The site on this putative endonuclease posed a mixed chemical problem: flexible, positively charged arginines and lysines lay among aromatic and aliphatic side chains. A binder for such a surface has to cover the nonpolar groups while leaving the polar ones either solvated or suitably paired. Binding was never measured, and all structures and outcomes described here came from structure prediction.

The target sequence was: MPEIAYVYIMASTFQVLYIGITTHIEQRVTQHKEAKDPDSFTARYKVNKLVYYEEFAWITNAIAREKQLKRWSRIKKIRLIVAMNPTWQDLSADWGKPFPLLTPTK

The starting design, a 78-residue minibinder, was: MLTKKQLKILKKISKQEGGLEERILPDGYVAFLDLVEEEREEISDDLAKKFNAKYENDAFPFKSKEDFDAFKEAVRNA

This is the structural model for those sequences.
Amino acid sequence: MPEIAYVYIMASTFQVLYIGITTHIEQRVTQHKEAKDPDSFTARYKVNKLVYYEEFAWITNAIAREKQLKRWSRIKKIRLIVAMNPTWQDLSADWGKPFPLLTPTK
Amino acid sequence: MLTKKQLKILKKISKQEGGLEERILPDGYVAFLDLVEEEREEISDDLAKKFNAKYENDAFPFKSKEDFDAFKEAVRNA
């Protein structure tokens, strides 16, 4: 089976942005949150909220999309995020836990 | 100190709505520059060296208020 690829955007509370690509999005986002390398960009600026991602069946399409997003200006990236996630929710809030949590019915 | 290309880029962002945004953090200062990739590449190494900062993605963080103020002055005078 082909591996699913993801293009994703991380943000800090002050909307410092980081764009990445991965085939293991839960592991990669958890690494950003754990801040193993204190000299890394995401550790220094606490860029630990997952605010946007896109799923691709083919990594070549994900690579092309990542390159496209990285060429965009900041305002254009913010508009993309806000269109899907206007409250800047951390889409990975329950990720990195040892077990999936049962969510109550809302 | 900055090249003519770099001054032109700073002049552009100083005039553009949302071209430069500033955040004052408890432990530092960040400028957000609304630049496309080619513009970011043009300024990143020199600004990092001049202002003792790392320009990464859209963020230009400064370690001191003095460096932050000098950067803002450079943008205003560009």
């Amino acid at each position: 089976m082909p591996e699913i690829a993801y293009v994703y955007i991380m943000a800090s509370t002050f909307q410092v942005l980081y764009i990445g690509i991965t085939t293991h999005i839960e592991q990669r986002v958890t690494q950003h949150k754990e801040a193993k390398d204190p000299d890394s960009f995401t550790a220094r600026y606490k860029v630990n909220k997952l605010v946007y991602y896109e799923e691709f069946a083919w990594i070549t399409n994900a690579i092309a999309r990542e390159k496209q997003l990285k060429r965009w200006s900041r305002i254009k990236k913010i508009r993309l995020i806000v269109a899907m996630n206007p409250t800047w929710q951390d889409l990975s809030a329950d990720w990195g836990k040892p077990f999936p949590l049962l969510t109550p019915t809302k | 100190m900055l090249t003519k290309k770099q001054l032109k880029i700073l002049k552009k962002i100083s005039k553009q709505e949302g071209g430069l945004e500033e955040r004052i953090l408890p432990d530092g200062y960040v400028a957000f520059l609304d630049l496309v990739e080619e513009e970011r590449e043009e300024i990143s190494d020199d600004l990092a060296k001049k202002f003792n900062a790392k320009y990464e993605n859209d963020a230009f963080p400064f370690k001191s208020k003095e460096d932050f103020d000098a950067f803002k002055e450079a943008v205003r005078n560009a």

Each candidate was made from the current lead and compared with it. The starting design held that role first, although it could not be placed reliably on the target, so none of its residues had assignable contacts.

The first candidate combined F32Y, in the binder's second strand, with R40F, in its second helix. Predicted binding was weaker, and the placement remained uncertain. The substitutions added a hydroxyl to an aromatic ring and exchanged a positive charge for a hydrophobic group, but their effects could not be separated.

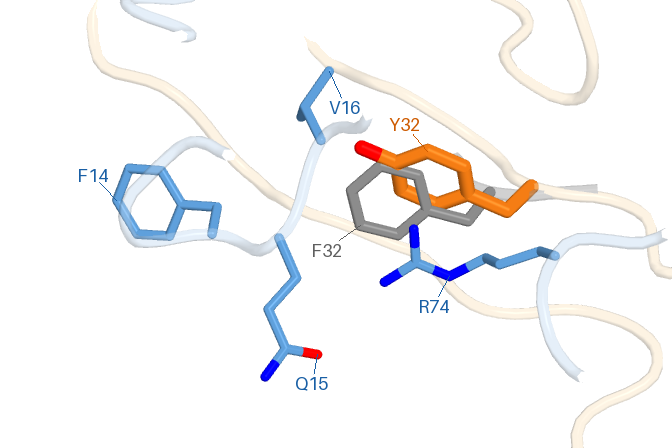
Binder substitution F32Y, with the old side chain in gray, the new one in orange, and target residues Phe14, Gln15, Val16 and Arg74 in blue. Here and below, any dashes link polar atoms that lie close in one sampled model; only those that persist from model to model count as bonds in the text.

R40F was next paired with F32P, at the same strand position. This candidate ranked worse than the current lead and gave no dependable interface. Proline lacks a backbone amide hydrogen and may have disturbed strand pairing, although the shared R40F could have contributed to both results.

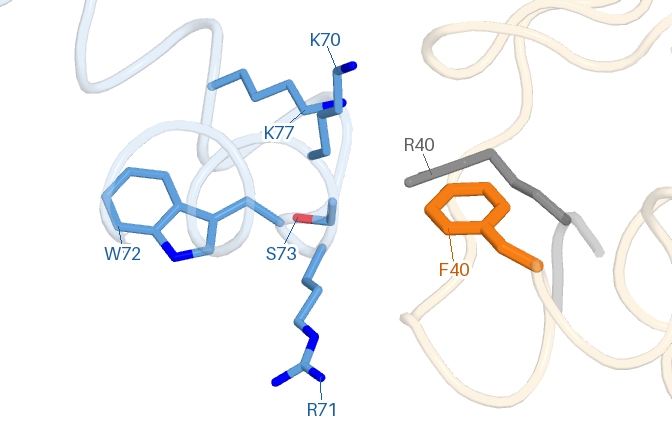
Binder substitution R40F with target residues Lys70, Arg71, Trp72, Ser73 and Lys77.

E21M and D34T removed two carboxylates from the binder, one in the first strand and one in the loop after the second strand. Together they were expected to hurt binding. No clear binding mode emerged, suggesting that simply reducing negative charge was insufficient.

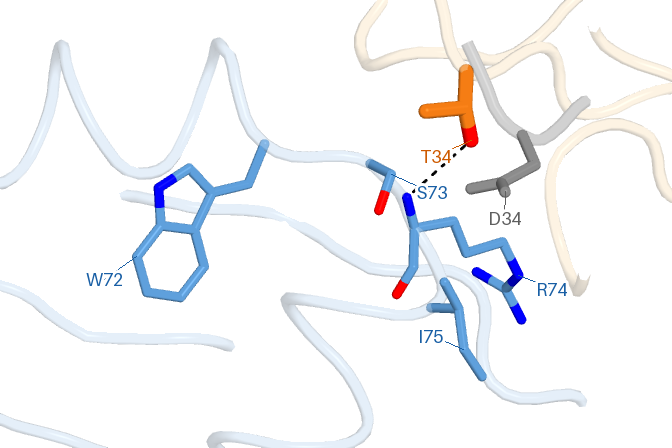
Binder substitution D34T with target residues Trp72, Ser73, Arg74 and Ile75.

F32Y returned alongside D58N, which converted a binder loop aspartate into its neutral amide. The pair weakened predicted binding and left the orientation unresolved. Tyr32 had now appeared in two poorer candidates, but each carried a second substitution, so the hydroxyl alone could not be blamed.

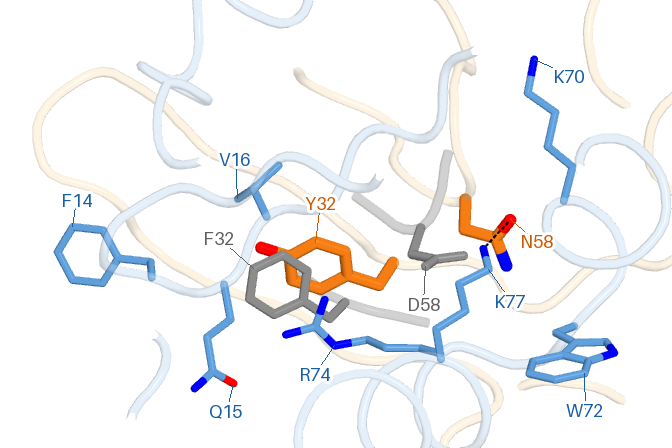
Binder substitutions F32Y and D58N with target residues Phe14, Gln15, Val16, Lys70, Trp72, Arg74 and Lys77.

Two binder loops were altered by G18D and D34E, which put an acid in place of a flexible glycine and lengthened an existing acid by one methylene. The candidate ranked worse. Losing glycine may have strained its loop, but there were no trustworthy contacts to explain the result.

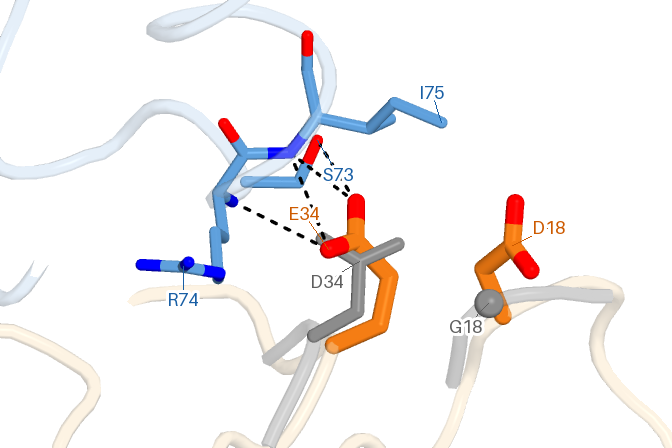
Binder substitutions D34E and G18D with target residues Ser73, Arg74 and Ile75.

L25F introduced an aromatic ring into the binder's first strand, while F32H made the ring in the second strand smaller and more polar. Predicted binding was weaker than for the current lead. The binder's position was too uncertain to link this to either substitution.

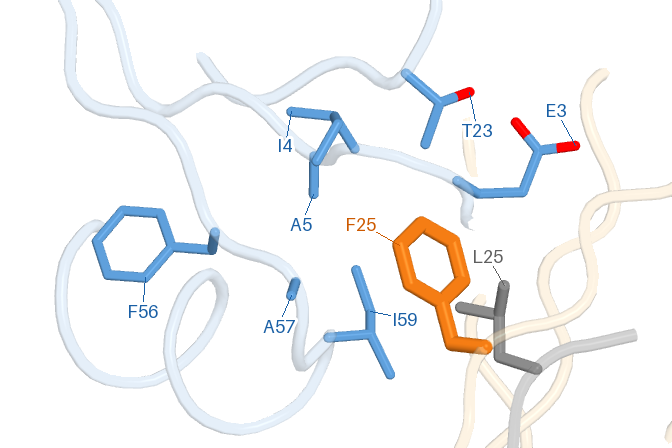
Binder substitution L25F, with the old binder overlaid on the new pose, and target residues including Ile4, Thr23, Phe56 and Ile59.

E21Y, made alone, replaced the glutamate at binder position 21 with a large, neutral phenol. It was expected to hurt, and no reliable complex resulted. Both methionine and tyrosine here had accompanied poorer outcomes, consistent with a useful role for the carboxylate, though only tyrosine was tested in isolation.

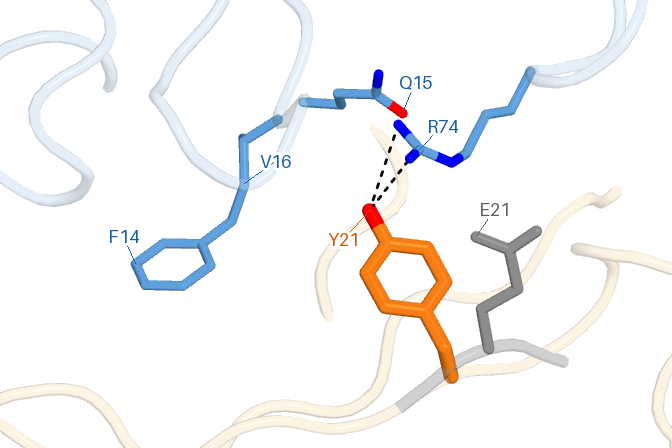
Binder substitution E21Y with target residues Phe14, Gln15, Val16 and Arg74.

In the loop leading to the binder's second helix, L35H exchanged an aliphatic side chain for an imidazole. The result was weaker predicted binding, still without a defined interface. Leucine may have supported local hydrophobic packing, but no contacts established a cause.

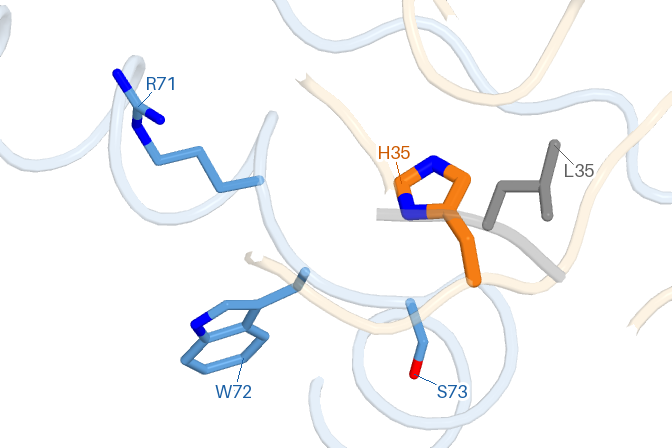
Binder substitution L35H with target residues Arg71, Trp72 and Ser73.

R23N and R40G removed arginines from the binder's first strand and second helix. The candidate ranked worse and found no convincing placement. Less positive charge might seem suited to a basic surface, but arginine is also a far-reaching hydrogen-bond donor and glycine tends to destabilize helices, so other costs may have dominated.

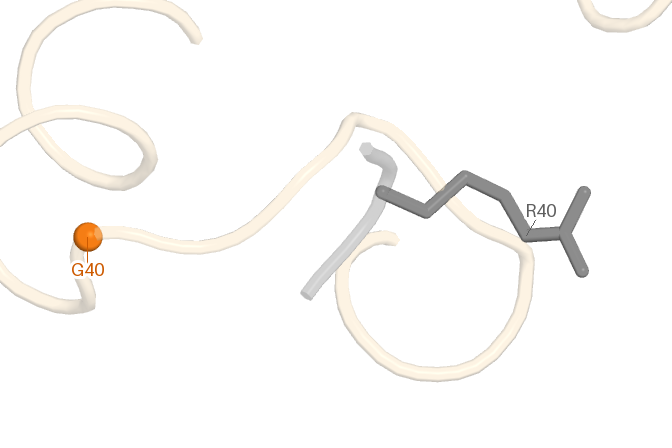
Binder substitution R40G, with the old binder overlaid on the new pose and no target residue near enough to draw.

F32W enlarged the aromatic residue in the binder's second strand, and D58G removed a loop carboxylate. This combination was expected to hurt, and its contacts were unreliable. Tyrosine, proline, histidine and tryptophan had thus all appeared at position 32 without benefit, always together with another substitution.

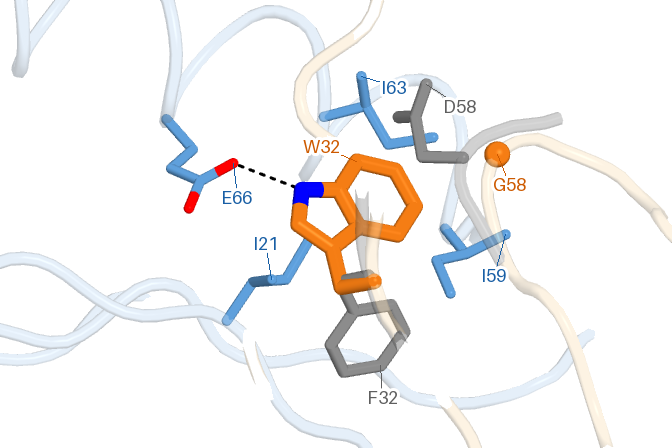
Binder substitutions F32W and D58G, with the old binder overlaid on the new pose, and target residues Ile21, Ile59, Ile63 and Glu66.

At the adjacent binder position, L33F replaced a branched aliphatic side chain with a ring. Predicted binding weakened, with the docking still ambiguous. Neighboring side chains in a strand point in opposite directions, so this position may have had less room for a ring than position 32.

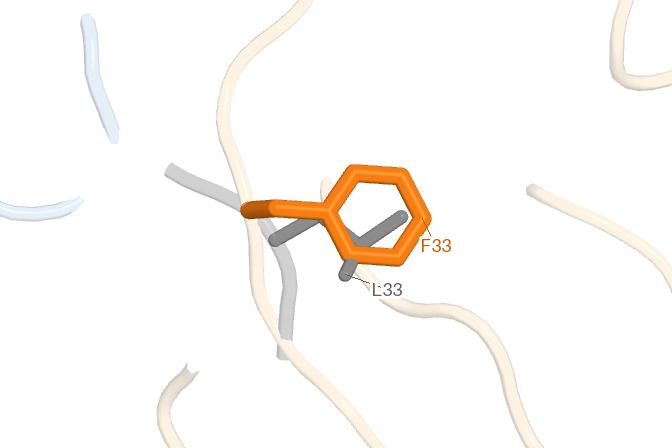
Binder substitution L33F, with no target residue within drawing distance.

D34N changed the binder's loop aspartate, which had no assignable contacts, into an amide of almost the same size. The candidate ranked far better and became the current lead. The binder now adopted a well-defined position, in which Asn34 hydrogen-bonded to target Ser73 and to the backbone of target Arg74 and Ile75, while resting against Ile75.

Asparagine keeps the reach of aspartate, but it can donate as well as accept hydrogen bonds and costs less to remove from water. That combination probably suited a close approach to the target backbone. The earlier substitutions here fitted this reading, although neither was isolated: threonine was neutral but short and branched, and glutamate was longer and still charged.

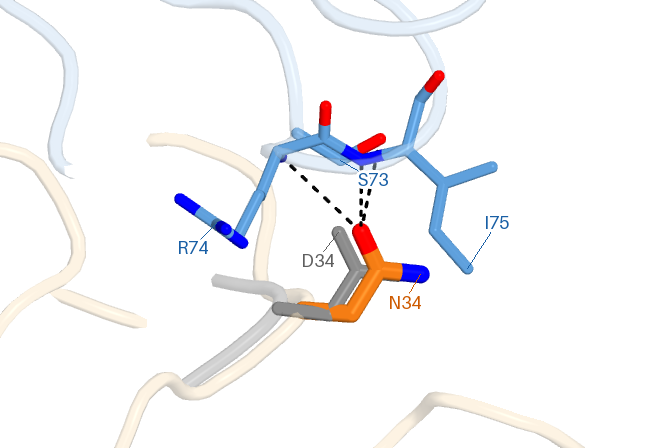
Binder substitution D34N with target residues Ser73, Arg74 and Ile75.

With Asn34 carried forward, K54E reversed the charge of a lysine in the binder's third strand that had made no persistent contact with the target. The modelled interface deteriorated. Glu54 formed a salt bridge with target Arg44, but binder Arg23 lost its hydrogen bond to the backbone of target Phe14. The new ion pair may have shifted the binder at the expense of its fit elsewhere, and the current lead was retained.

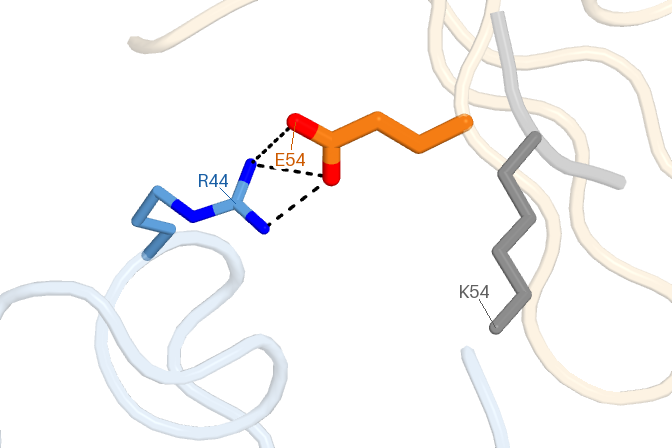
Binder substitution K54E with target residue Arg44.

K54E was then combined with K50Q in the binder's second helix; neither lysine had engaged the target consistently. Predicted binding was far weaker, and the binder could no longer be placed with confidence. The setback exceeded that of K54E alone, suggesting that Lys50 mattered indirectly in this background, perhaps through the fold or charge balance. The contacts offered no explanation.

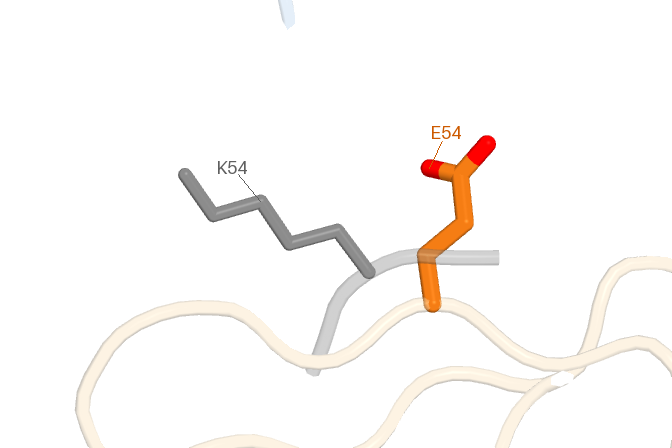
Binder substitution K54E, with the candidate overlaid on the earlier design's pose and no target residue close enough to show.

L33Y placed a phenol in the binder's second strand, where leucine had only grazed target Arg74. The candidate ranked far worse than the current lead and lost its defined binding mode. So slight a contact seemed unlikely to account for this. Because phenylalanine had also fared poorly here, aromatic bulk may have disrupted the binder's own packing beside the loop carrying position 34.

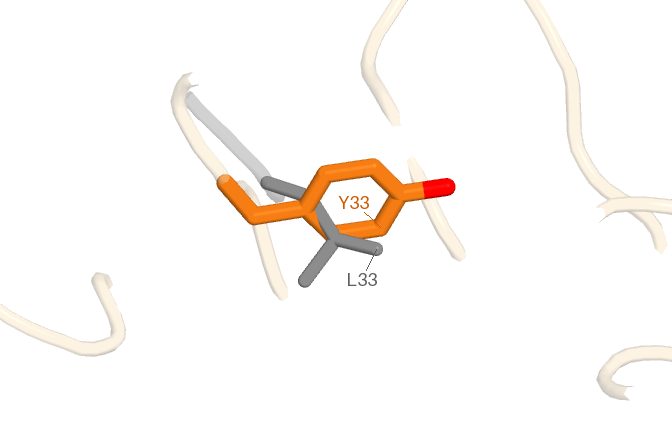
Binder substitution L33Y, with no target residue near enough to be drawn.

Another candidate joined K54E with P61F in the binder's fourth strand. Lys54 had lacked a stable target partner, and Pro61 had made only marginal contact with target Tyr45. The modelled interface improved greatly, and both substitutions were kept. Glu54 formed a salt bridge with target Arg44 and a hydrogen bond with target Tyr45, while Phe61 nestled against target Val16, Phe41 and Tyr45.

Comparison with K54E alone showed that adding P61F turned a predicted loss into a large gain. The ring probably covered a hydrophobic patch that proline could scarcely reach, and may have helped position the glutamate. P61F was not tested alone, so whether it needed Glu54 remained unknown.

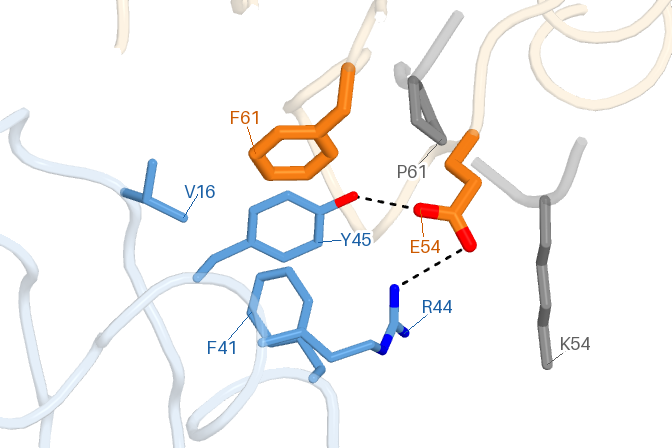
Binder substitutions P61F and K54E with target residues Val16, Phe41, Arg44 and Tyr45.

This candidate, carrying D34N, K54E and P61F, was the best overall. It ranked far better than the starting design and had a confidently predicted interface.

Its sequence was: MLTKKQLKILKKISKQEGGLEERILPDGYVAFLNLVEEEREEISDDLAKKFNAEYENDAFFFKSKEDFDAFKEAVRNA

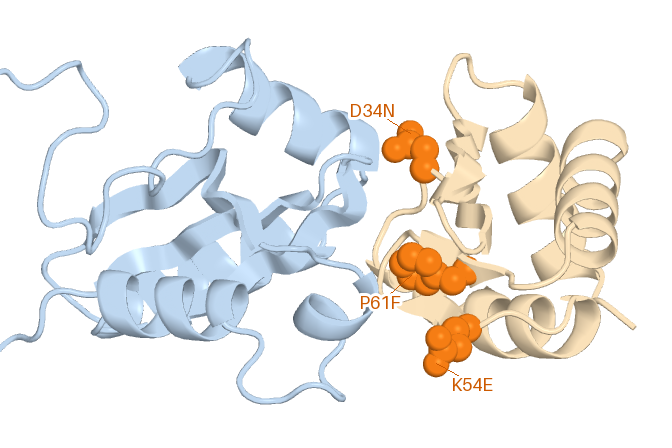
The whole final complex, with the target in pale blue, the binder in pale orange, and the side chains changed by D34N, K54E and P61F as orange spheres.

Taken together, the predictions favored a compact neutral amide at binder position 34, hydrogen-bonded to the target segment from Ser73 to Ile75, and an aromatic ring at position 61 against target Val16, Phe41 and Tyr45. An acid at position 54, facing target Arg44 and Tyr45, was favored only in the company of that ring.

Inherited residues completed the modelled interface, although most were not tested individually. Binder Leu25 and Pro26 supplied nonpolar surface for target Phe14, binder Phe32 lay against target Val16 and Arg74, and binder Val36 and Glu56 contacted target Ser73 and Phe41, respectively. Acids at binder positions 21 and 58 formed salt bridges with target Arg74 and Lys77, respectively, and binder Glu37 shared a main-chain hydrogen bond with target Arg71. The binder's arginines served as long hydrogen-bond donors despite nearby positive charges: Arg23 reached target Gln15 and the Phe14 backbone, and Arg40 reached the backbone of target Lys70 and Trp72.

The predictions disfavored an acid at binder position 34, aromatic rings at 33, tyrosine at 21 and histidine at 35. Less directly, through paired substitutions, they argued against replacing binder Arg23, Phe32, Arg40, Lys50 or Asp58. On this basic surface, they favored well-fitted backbone hydrogen bonds and hydrophobic packing over simply making the binder more negative.